The target is small nuclear ribonucleoprotein Sm D2: MNRGEEDKDGERTEEEEFSTGPLSVLTMSVRNNTQVLINCRNNRKLLGRVKAFDRHCNMVLENVKEMWTEVPKTGRGKKRAKPVNKDRFISKMFLRGDSVIIVLRNPK

The starting nanobody, numbered sequentially along its chain, is: QLQLVESGGGLVQAGGSMRLSCAASGTISDYDMGWHRQAPGKQRELVAKIIVDWITYDDSVKGRFTISRDNTKNTVYLQMNSLKVEDTAVYYCAAQKGDDDDRTYWGQGTQVTVSS

A model of the two together, with the target as the first chain:
């Protein structure tokens, strides 16, 4: 006899977890085409829409605004320049789940 | 359609301060808000923008200008300090929705003239 019906489709179990579990924040973005703000390990923030994701938080993101801080070289004196905020637009990207620290719904 | 109206421009002496306001006809909380400027004979350039609470400034104004917004009043501000003659331009308020809409909404602009 094959495995029980509850094991026949692991995708169904993940689908239920994605609807009610902690990853529901990502499901909401996929379903509603709404933005999330993602803090990543490389000190980058990503504001974008989740097109697809898996149980490991690997994601396909669309219409992403990548935001980060740089410290420019001044070329003068011994004082370091103040940090500056940068951003760029990325139409589509893959994000590895192990880079994700925090996912926030964009508050209004 | 979101409508934007700038105010607060005028003539100011170099080294002086001025505050621009941008009143929106509707809710701005979902928009990336910004200020651009266009000097005579030059292209319109970004001065400052705010994405949610992430603020970016052009290098020429950093430390002198401050962008802010009040979502409850649907208003965006640009506080300009230590003004220079080079800051003379028409200043435009801009709104771009961060969702699916690539359309940028512009105000009619307000003139800022910095005299030496």
């Amino acid at each position: 006899m094959n495995r029980g019906e509850e094991d026949k489709d692991g995708e169904r179990t993940e689908e239920e977890e994605f609807s009610t579990g902690p990853l529901s924040v990502l499901t909401m973005s996929v379903r509603n085409n709404t933005q999330v703000l993602i803090n990543c390990r490389n000190n980058r923030k990503l504001l974008g829409r989740v097109k697809a994701f898996d149980r490991h938080c690997n994601m396909v993101l669309e219409n992403v605004k990548e935001m980060w801080t740089e410290v420019p070289k001044t070329g003068r004196g011994k004082k370091r320049a103040k940090p500056v905020n940068k951003d760029r637009f990325i139409s589509k990207m893959f994000l590895r789940g192990d880079s994700v620290i925090i996912v926030l719904r964009n508050p209004k | 359609q979101l409508q934007l109206v700038e105010s607060g421009g005028g003539l100011v002496q170099a080294g002086g301060s001025m505050r621009l306001s941008c009143a929106a006809s509707g809710t701005i909380s979902d928009y990336d808000m910004g200020w651009h400027r266009q000097a005579p004979g030059k292209q319109r350039e970004l001065v400052a923008k705010i994405i949610v609470d992430w603020i970016t400034y052009d290098d020429s104004v950093k430390g002198r200008f401050t962008i802010s917004r009040d979502n409850t009043k649907n208003t965006v501000y640009l506080q300009m300090n230590s003004l220079k003659v080079e800051d003379t331009a028409v200043y435009y308020c801009a709104a771009q929705k961060g969702d699916d809409d690539d359309r940028t909404y512009w105000g009619q602009g307000t003139q800022v003239t910095v005299s030496s």

All structures and binding effects here are computed predictions, not laboratory measurements.

What happens with asparagine in place of the binder's Asp99, in CDR3? The candidate scores below the starting design, which remains the template, the design each candidate is built on and compared with. Asp99 holds target Arg49 through packing, a backbone hydrogen bond and a salt bridge. Asparagine has a similar shape but no charge, which probably explains the drop, though the candidate cannot be reliably placed on the target.

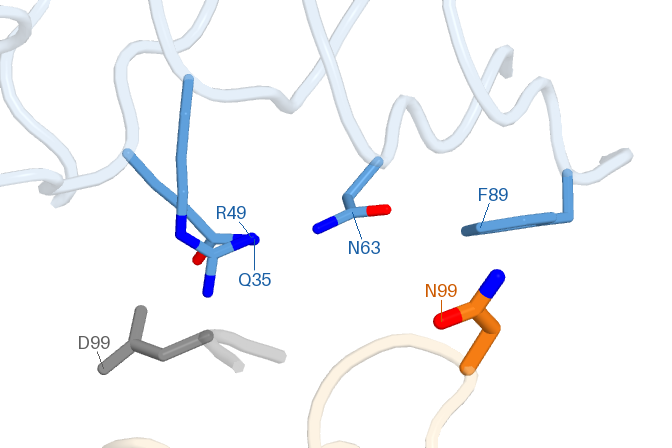
Asparagine (orange) in place of Asp99 (gray), overlaid on the template's pose, with target Arg49 and Asn63 in blue. The close-ups each come from a single predicted structure, whose polar contacts are dashed; some don't hold up in repeat predictions, and the text doesn't count them.

What about tryptophan in place of Asp30 in CDR1, with threonine in place of Asp100 in CDR3? This pair scores below the template. It removes salt bridges to target Lys108 and Arg49, respectively. Either loss could matter, and the new pose is uncertain.

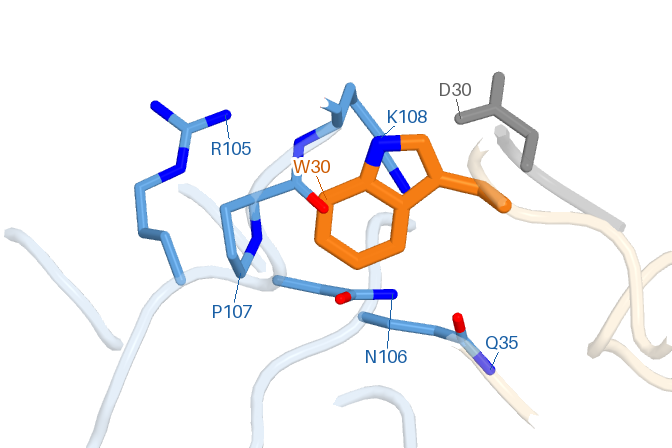
Tryptophan in place of Asp30, overlaid on the template's pose near target Pro107 and Lys108.

How does alanine fare in place of CDR1's Asp32? It is predicted to stabilize the complex and is carried forward. A salt bridge to target Lys65 gives way to packing against Lys65 and Phe89. The binder shifts, its Asp30 gaining a backbone hydrogen bond to target Lys65 and its Gln96 reaching Phe89, while its Thr56 loses a hydrogen bond to Asp87. A small nonpolar residue may fit here better than a carboxylate, which is costly to strip of water.

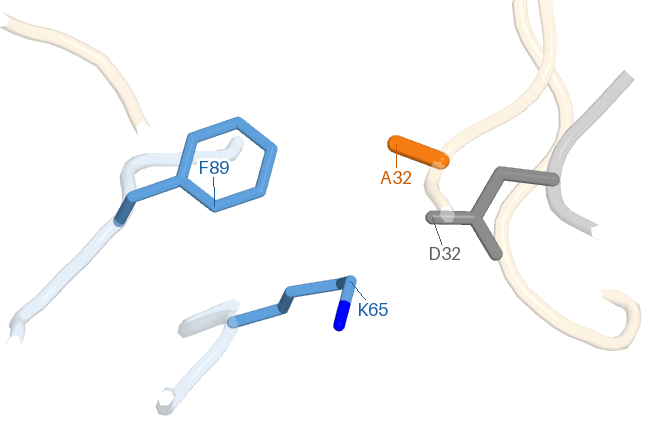
Alanine in place of Asp32, beside target Lys65 and Phe89.

What do threonines in place of Gly98 and Asp101 do in CDR3? The candidate scores above the template and replaces it. Where glycine only grazed target Phe89, Thr98 hydrogen-bonds to target Gln35 and rests against Leu47, a plausible match for its hydroxyl and methyl groups. Thr101 meets target Phe89, whereas aspartate had no steady partner. The pose shifts again: binder Thr56, Lys62 and Asp99 gain contacts, Ala32 and Gln96 leave target Phe89, and Asp30 loses its backbone bond. Neither threonine can be credited alone.

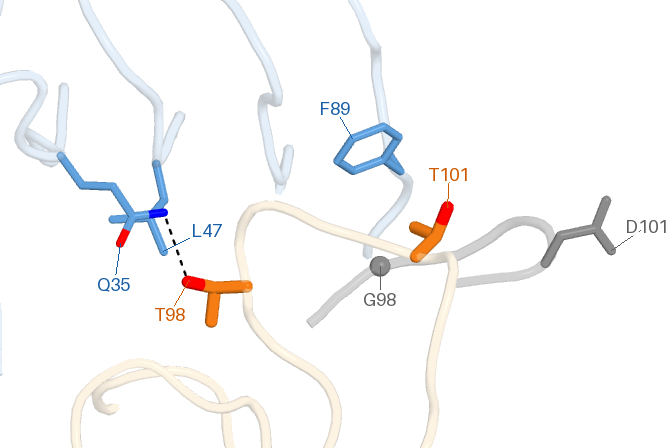
Threonines in place of Gly98 and Asp101 near target Gln35, Leu47 and Phe89, with the old binder overlaid on the new pose.

In CDR2, what follows from proline in place of Ile55 and serine in place of Thr56? The candidate scores about level with the template, which stays. Position 55 keeps its backbone hydrogen bond to target Asn85, and position 56 still lies against that residue. Binder Trp54 loses its hydrogen bond to the target's Lys86 backbone, at no evident net cost.

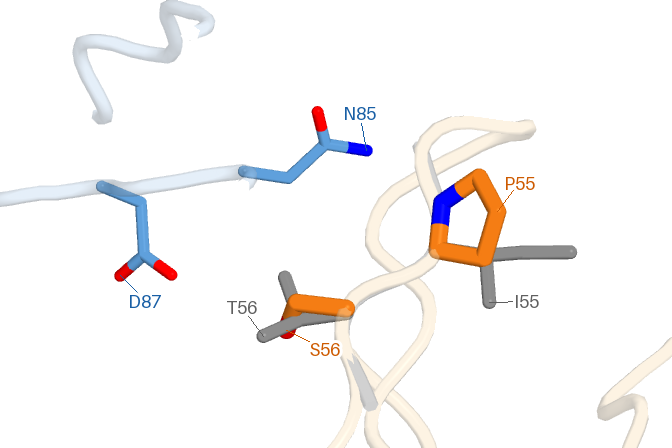
Proline and serine in place of Ile55 and Thr56, beside target Asn85 and Asp87.

And alanine in place of CDR2's Val52, with serine in place of Asp99? Together they are predicted to destabilize the complex greatly. Valine's packing against target Pro107 and Lys108 gives way to a faint contact with Leu47. Serine trades the salt bridge with target Arg49 for contacts with Asn63. Both losses may contribute.

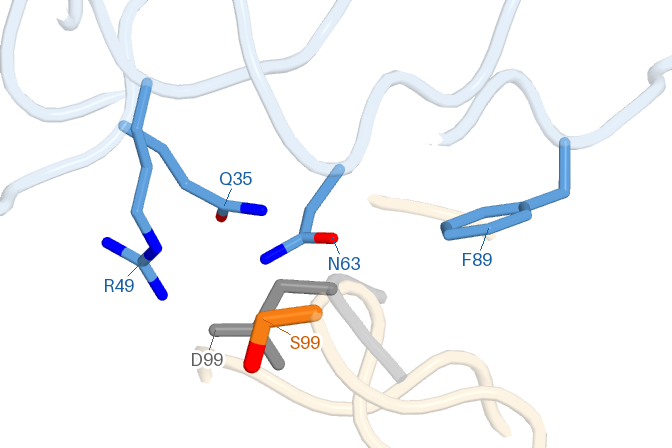
Serine in place of Asp99, near target Arg49 and Asn63.

What comes of glutamate in place of Ile55, proline in place of Thr101 and serine in place of Thr104? Predicted stability is about unchanged, and none is kept. The bond to target Asn85 survives, presumably because it uses the binder's backbone. Proline maintains the packing with target Phe89, and CDR3's position 104 still has no steady contact. Binder Lys97 also comes near the like-charged target Arg49.

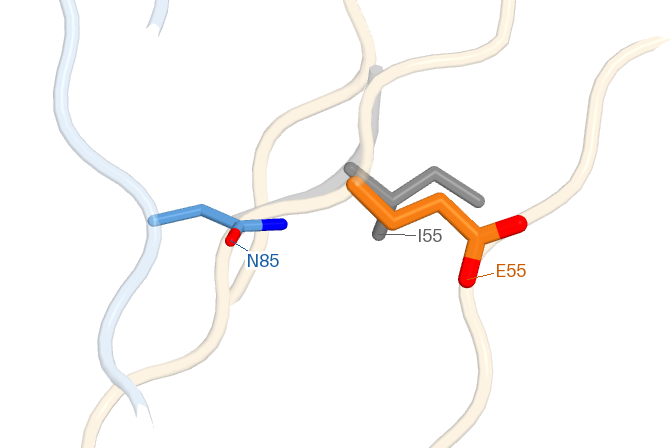
Glutamate in place of Ile55, beside target Asn85.

How about leucine in place of Ile55 and glycine in place of Thr98? This candidate scores far below the template. Leucine preserves the backbone bond, but glycine gives up target Gln35 and Leu47, and binder Trp54, Thr56 and Asp99 each lose some packing. Since position 55 has accepted more drastic substitutions, glycine is the likelier cause.

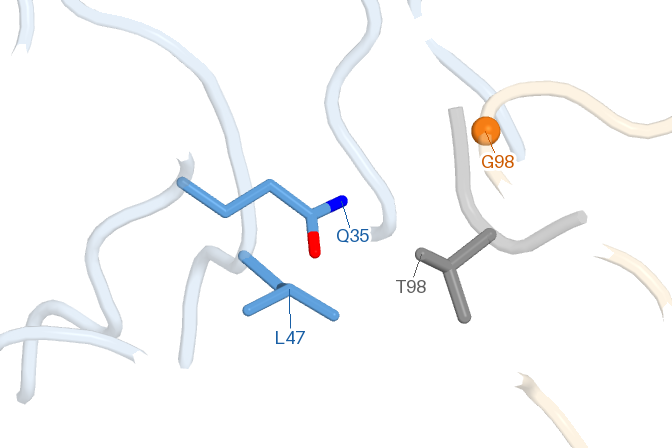
Glycine in place of Thr98, near target Gln35 and Leu47.

What if proline stands in place of Ile51, and leucine in place of Asp100? Strong destabilization is predicted, with no dependable pose. In the template, CDR2's Ile51 nestles against target Lys65, Met67 and Asp87, while Asp100 only brushes target Phe89. Proline may spoil the isoleucine's packing and distort the backbone, although its effect is not isolated.

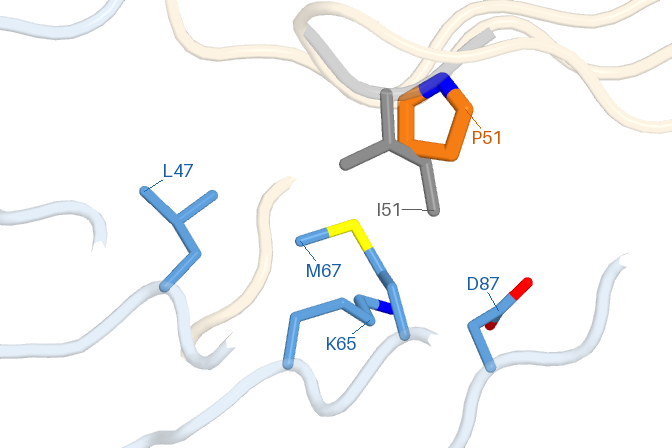
Proline in place of Ile51, overlaid on the template's pose near target Lys65, Met67 and Asp87.

Where does phenylalanine in place of CDR2's Asp53, with proline in place of Thr101, leave the design? It scores below the template. Asp53 has no steady partner, and phenylalanine merely skims target Lys108. Proline keeps its contact with target Phe89 and was tolerated earlier, so a largely exposed aromatic ring may be the liability.

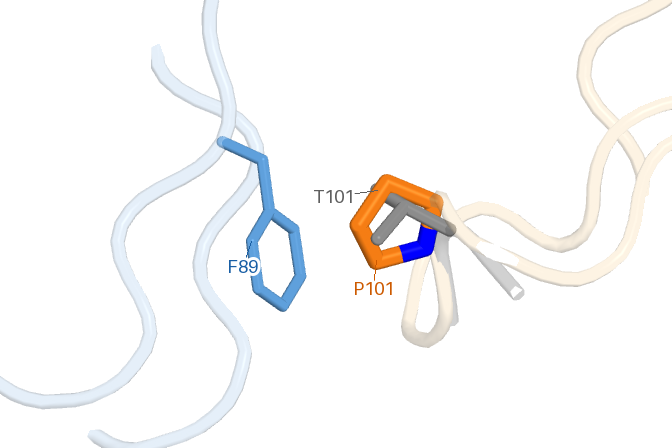
Proline in place of Thr101, beside target Phe89.

What of serine in place of Thr56, proline in place of Thr101 and leucine in place of Arg103? The trio scores above the template, and all three are carried forward. Ser56 and Pro101 meet target Asn85 and Phe89 as the threonines did, and CDR3's position 103 makes no lasting contact either way. The contacts do not explain this gain.

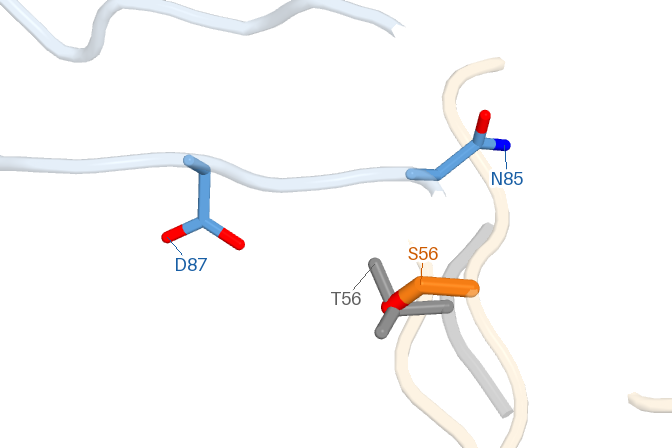
Serine in place of Thr56, near target Asn85 and Asp87.

What does lysine do in place of Asp30? It scores about even with the template and is not kept. In this pose the aspartate has no regular partner and lysine scarcely reaches target Gln35, which may be why reversing the charge matters little.

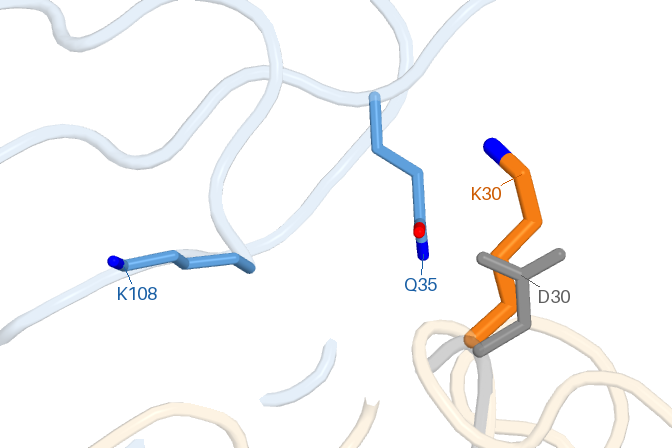
Lysine in place of Asp30, near target Gln35 and Lys108.

How do aspartate in place of Ile55, tyrosine in place of Ser56 and histidine in place of Thr98 combine? They score far below the template. Contacts with target Asn85, Gln35 and Leu47 persist. Binder Trp54 loses its bond to target Lys86, but so it did in a neutral candidate. The larger rings may fit poorly, though the contacts leave the cause open.

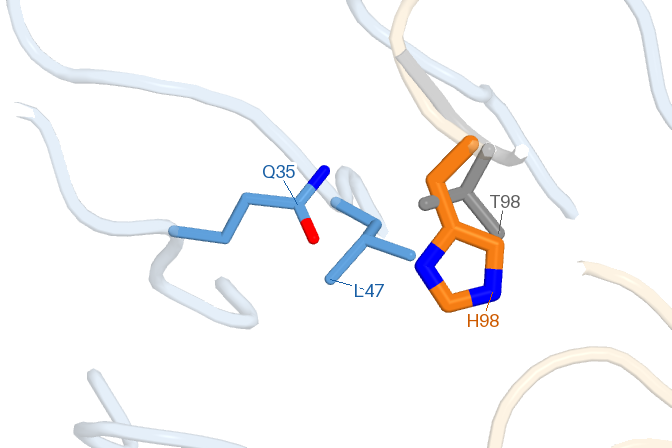
Histidine in place of Thr98, beside target Gln35 and Leu47.

What results from valine in place of Ser29, glutamine in place of Trp54 and phenylalanine in place of Asp99? They are predicted to destabilize the complex severely, and the pose is unresolved. CDR1's Ser29 hardly reaches target Lys108, but CDR2's Trp54 spreads across target Lys45, Met67, Trp68, Thr69 and Asn85. Losing that broad ring and the Asp99 salt bridge could both be costly.

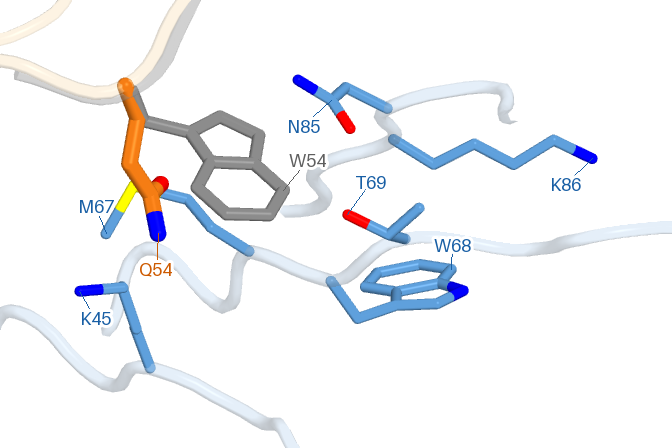
Glutamine in place of Trp54, overlaid on the template's pose near target Lys45, Met67 and Trp68.

And arginines in place of Ile51 and Asp99? The candidate scores far below the template and has no trustworthy pose. Judging from the old contacts, the new positive charges would face target Lys65 and Arg49, likely replacing packing and attraction with repulsion.

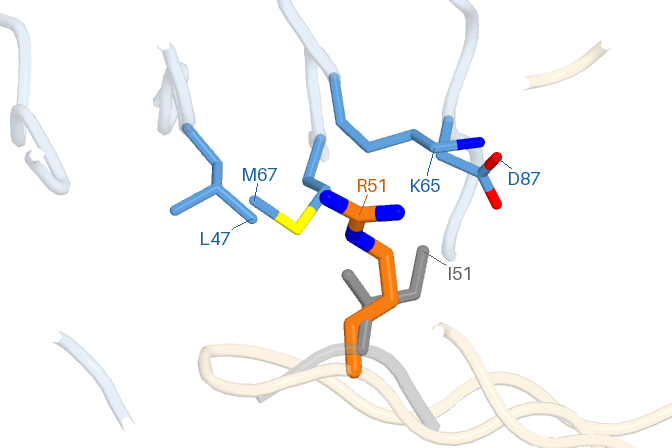
Arginine in place of Ile51, overlaid on the template's pose near target Lys65, Met67 and Asp87.

What happens with threonine in place of Val52 and glutamine in place of Asp99? A large destabilization is predicted. Threonine retains target Lys108 but exchanges Pro107 for Leu47. Glutamine makes only glancing contacts with target Gln35, Arg49 and Asn63, so the missing salt bridge is again a suspect.

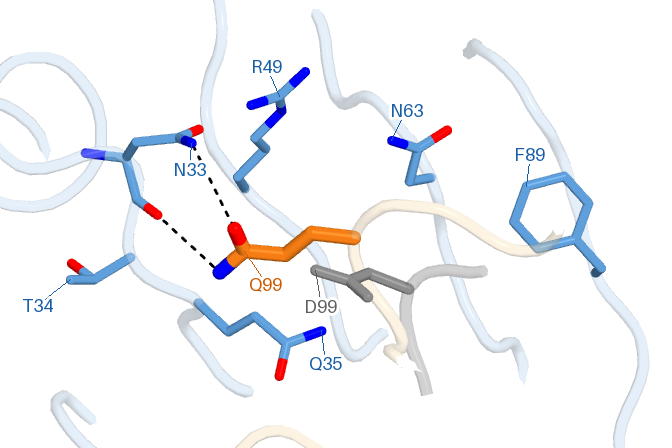
Glutamine in place of Asp99, near target Gln35, Arg49 and Asn63.

How do glutamate in place of Asp30 and tyrosine in place of Trp54 fare? They score far below the template, with no reliable placement. Position 30 lacks a steady contact and tolerated lysine, which points toward position 54. Tyrosine's smaller ring probably cannot cover the surface that tryptophan does.

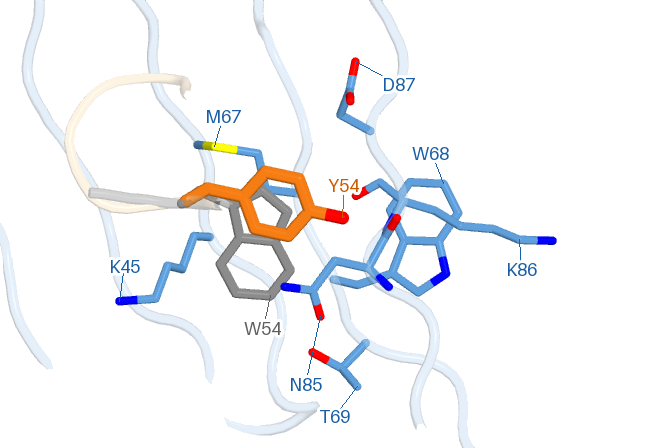
Tyrosine in place of Trp54, overlaid on the template's pose near target Met67, Trp68 and Lys86.

The best design of the series carries Ala32, Ser56, Thr98, Pro101 and Leu103. It scores far above the start, and its interface is predicted with moderate confidence.

Its sequence is: QLQLVESGGGLVQAGGSMRLSCAASGTISDYAMGWHRQAPGKQRELVAKIIVDWISYDDSVKGRFTISRDNTKNTVYLQMNSLKVEDTAVYYCAAQKTDDPDLTYWGQGTQVTVSS

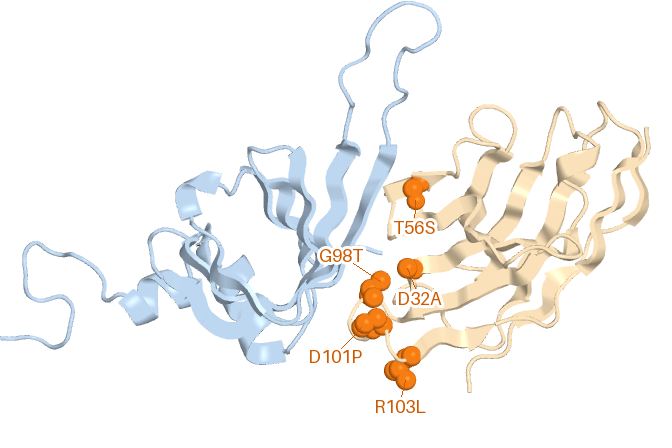
The final complex, with the target pale blue, the binder pale orange and side chains that differ from the start as orange spheres.

Against this target, the predictions favor hydrophobic packing from CDR2: Ile51 against target Lys65 and Met67, Val52 against Pro107 and Lys108, and Trp54 across the patch around Met67 and Trp68. In CDR3 they favor a negative charge at 99 facing target Arg49, threonine at 98 between target Gln35 and Leu47, and proline or threonine at 101 against Phe89. Alanine is preferred to aspartate at binder position 32, while position 55 bonds through its backbone and accepts several side chains. Binder Lys49, Lys62 and Gln96 add polar links to target Asp87, Pro83 and Lys65, though none was varied.

The predictions disfavor removing the charge at 99. With less certainty, because the substitutions came in groups, they also disfavor shrinking Trp54 or Val52, proline or arginine at 51, and glycine or histidine at 98.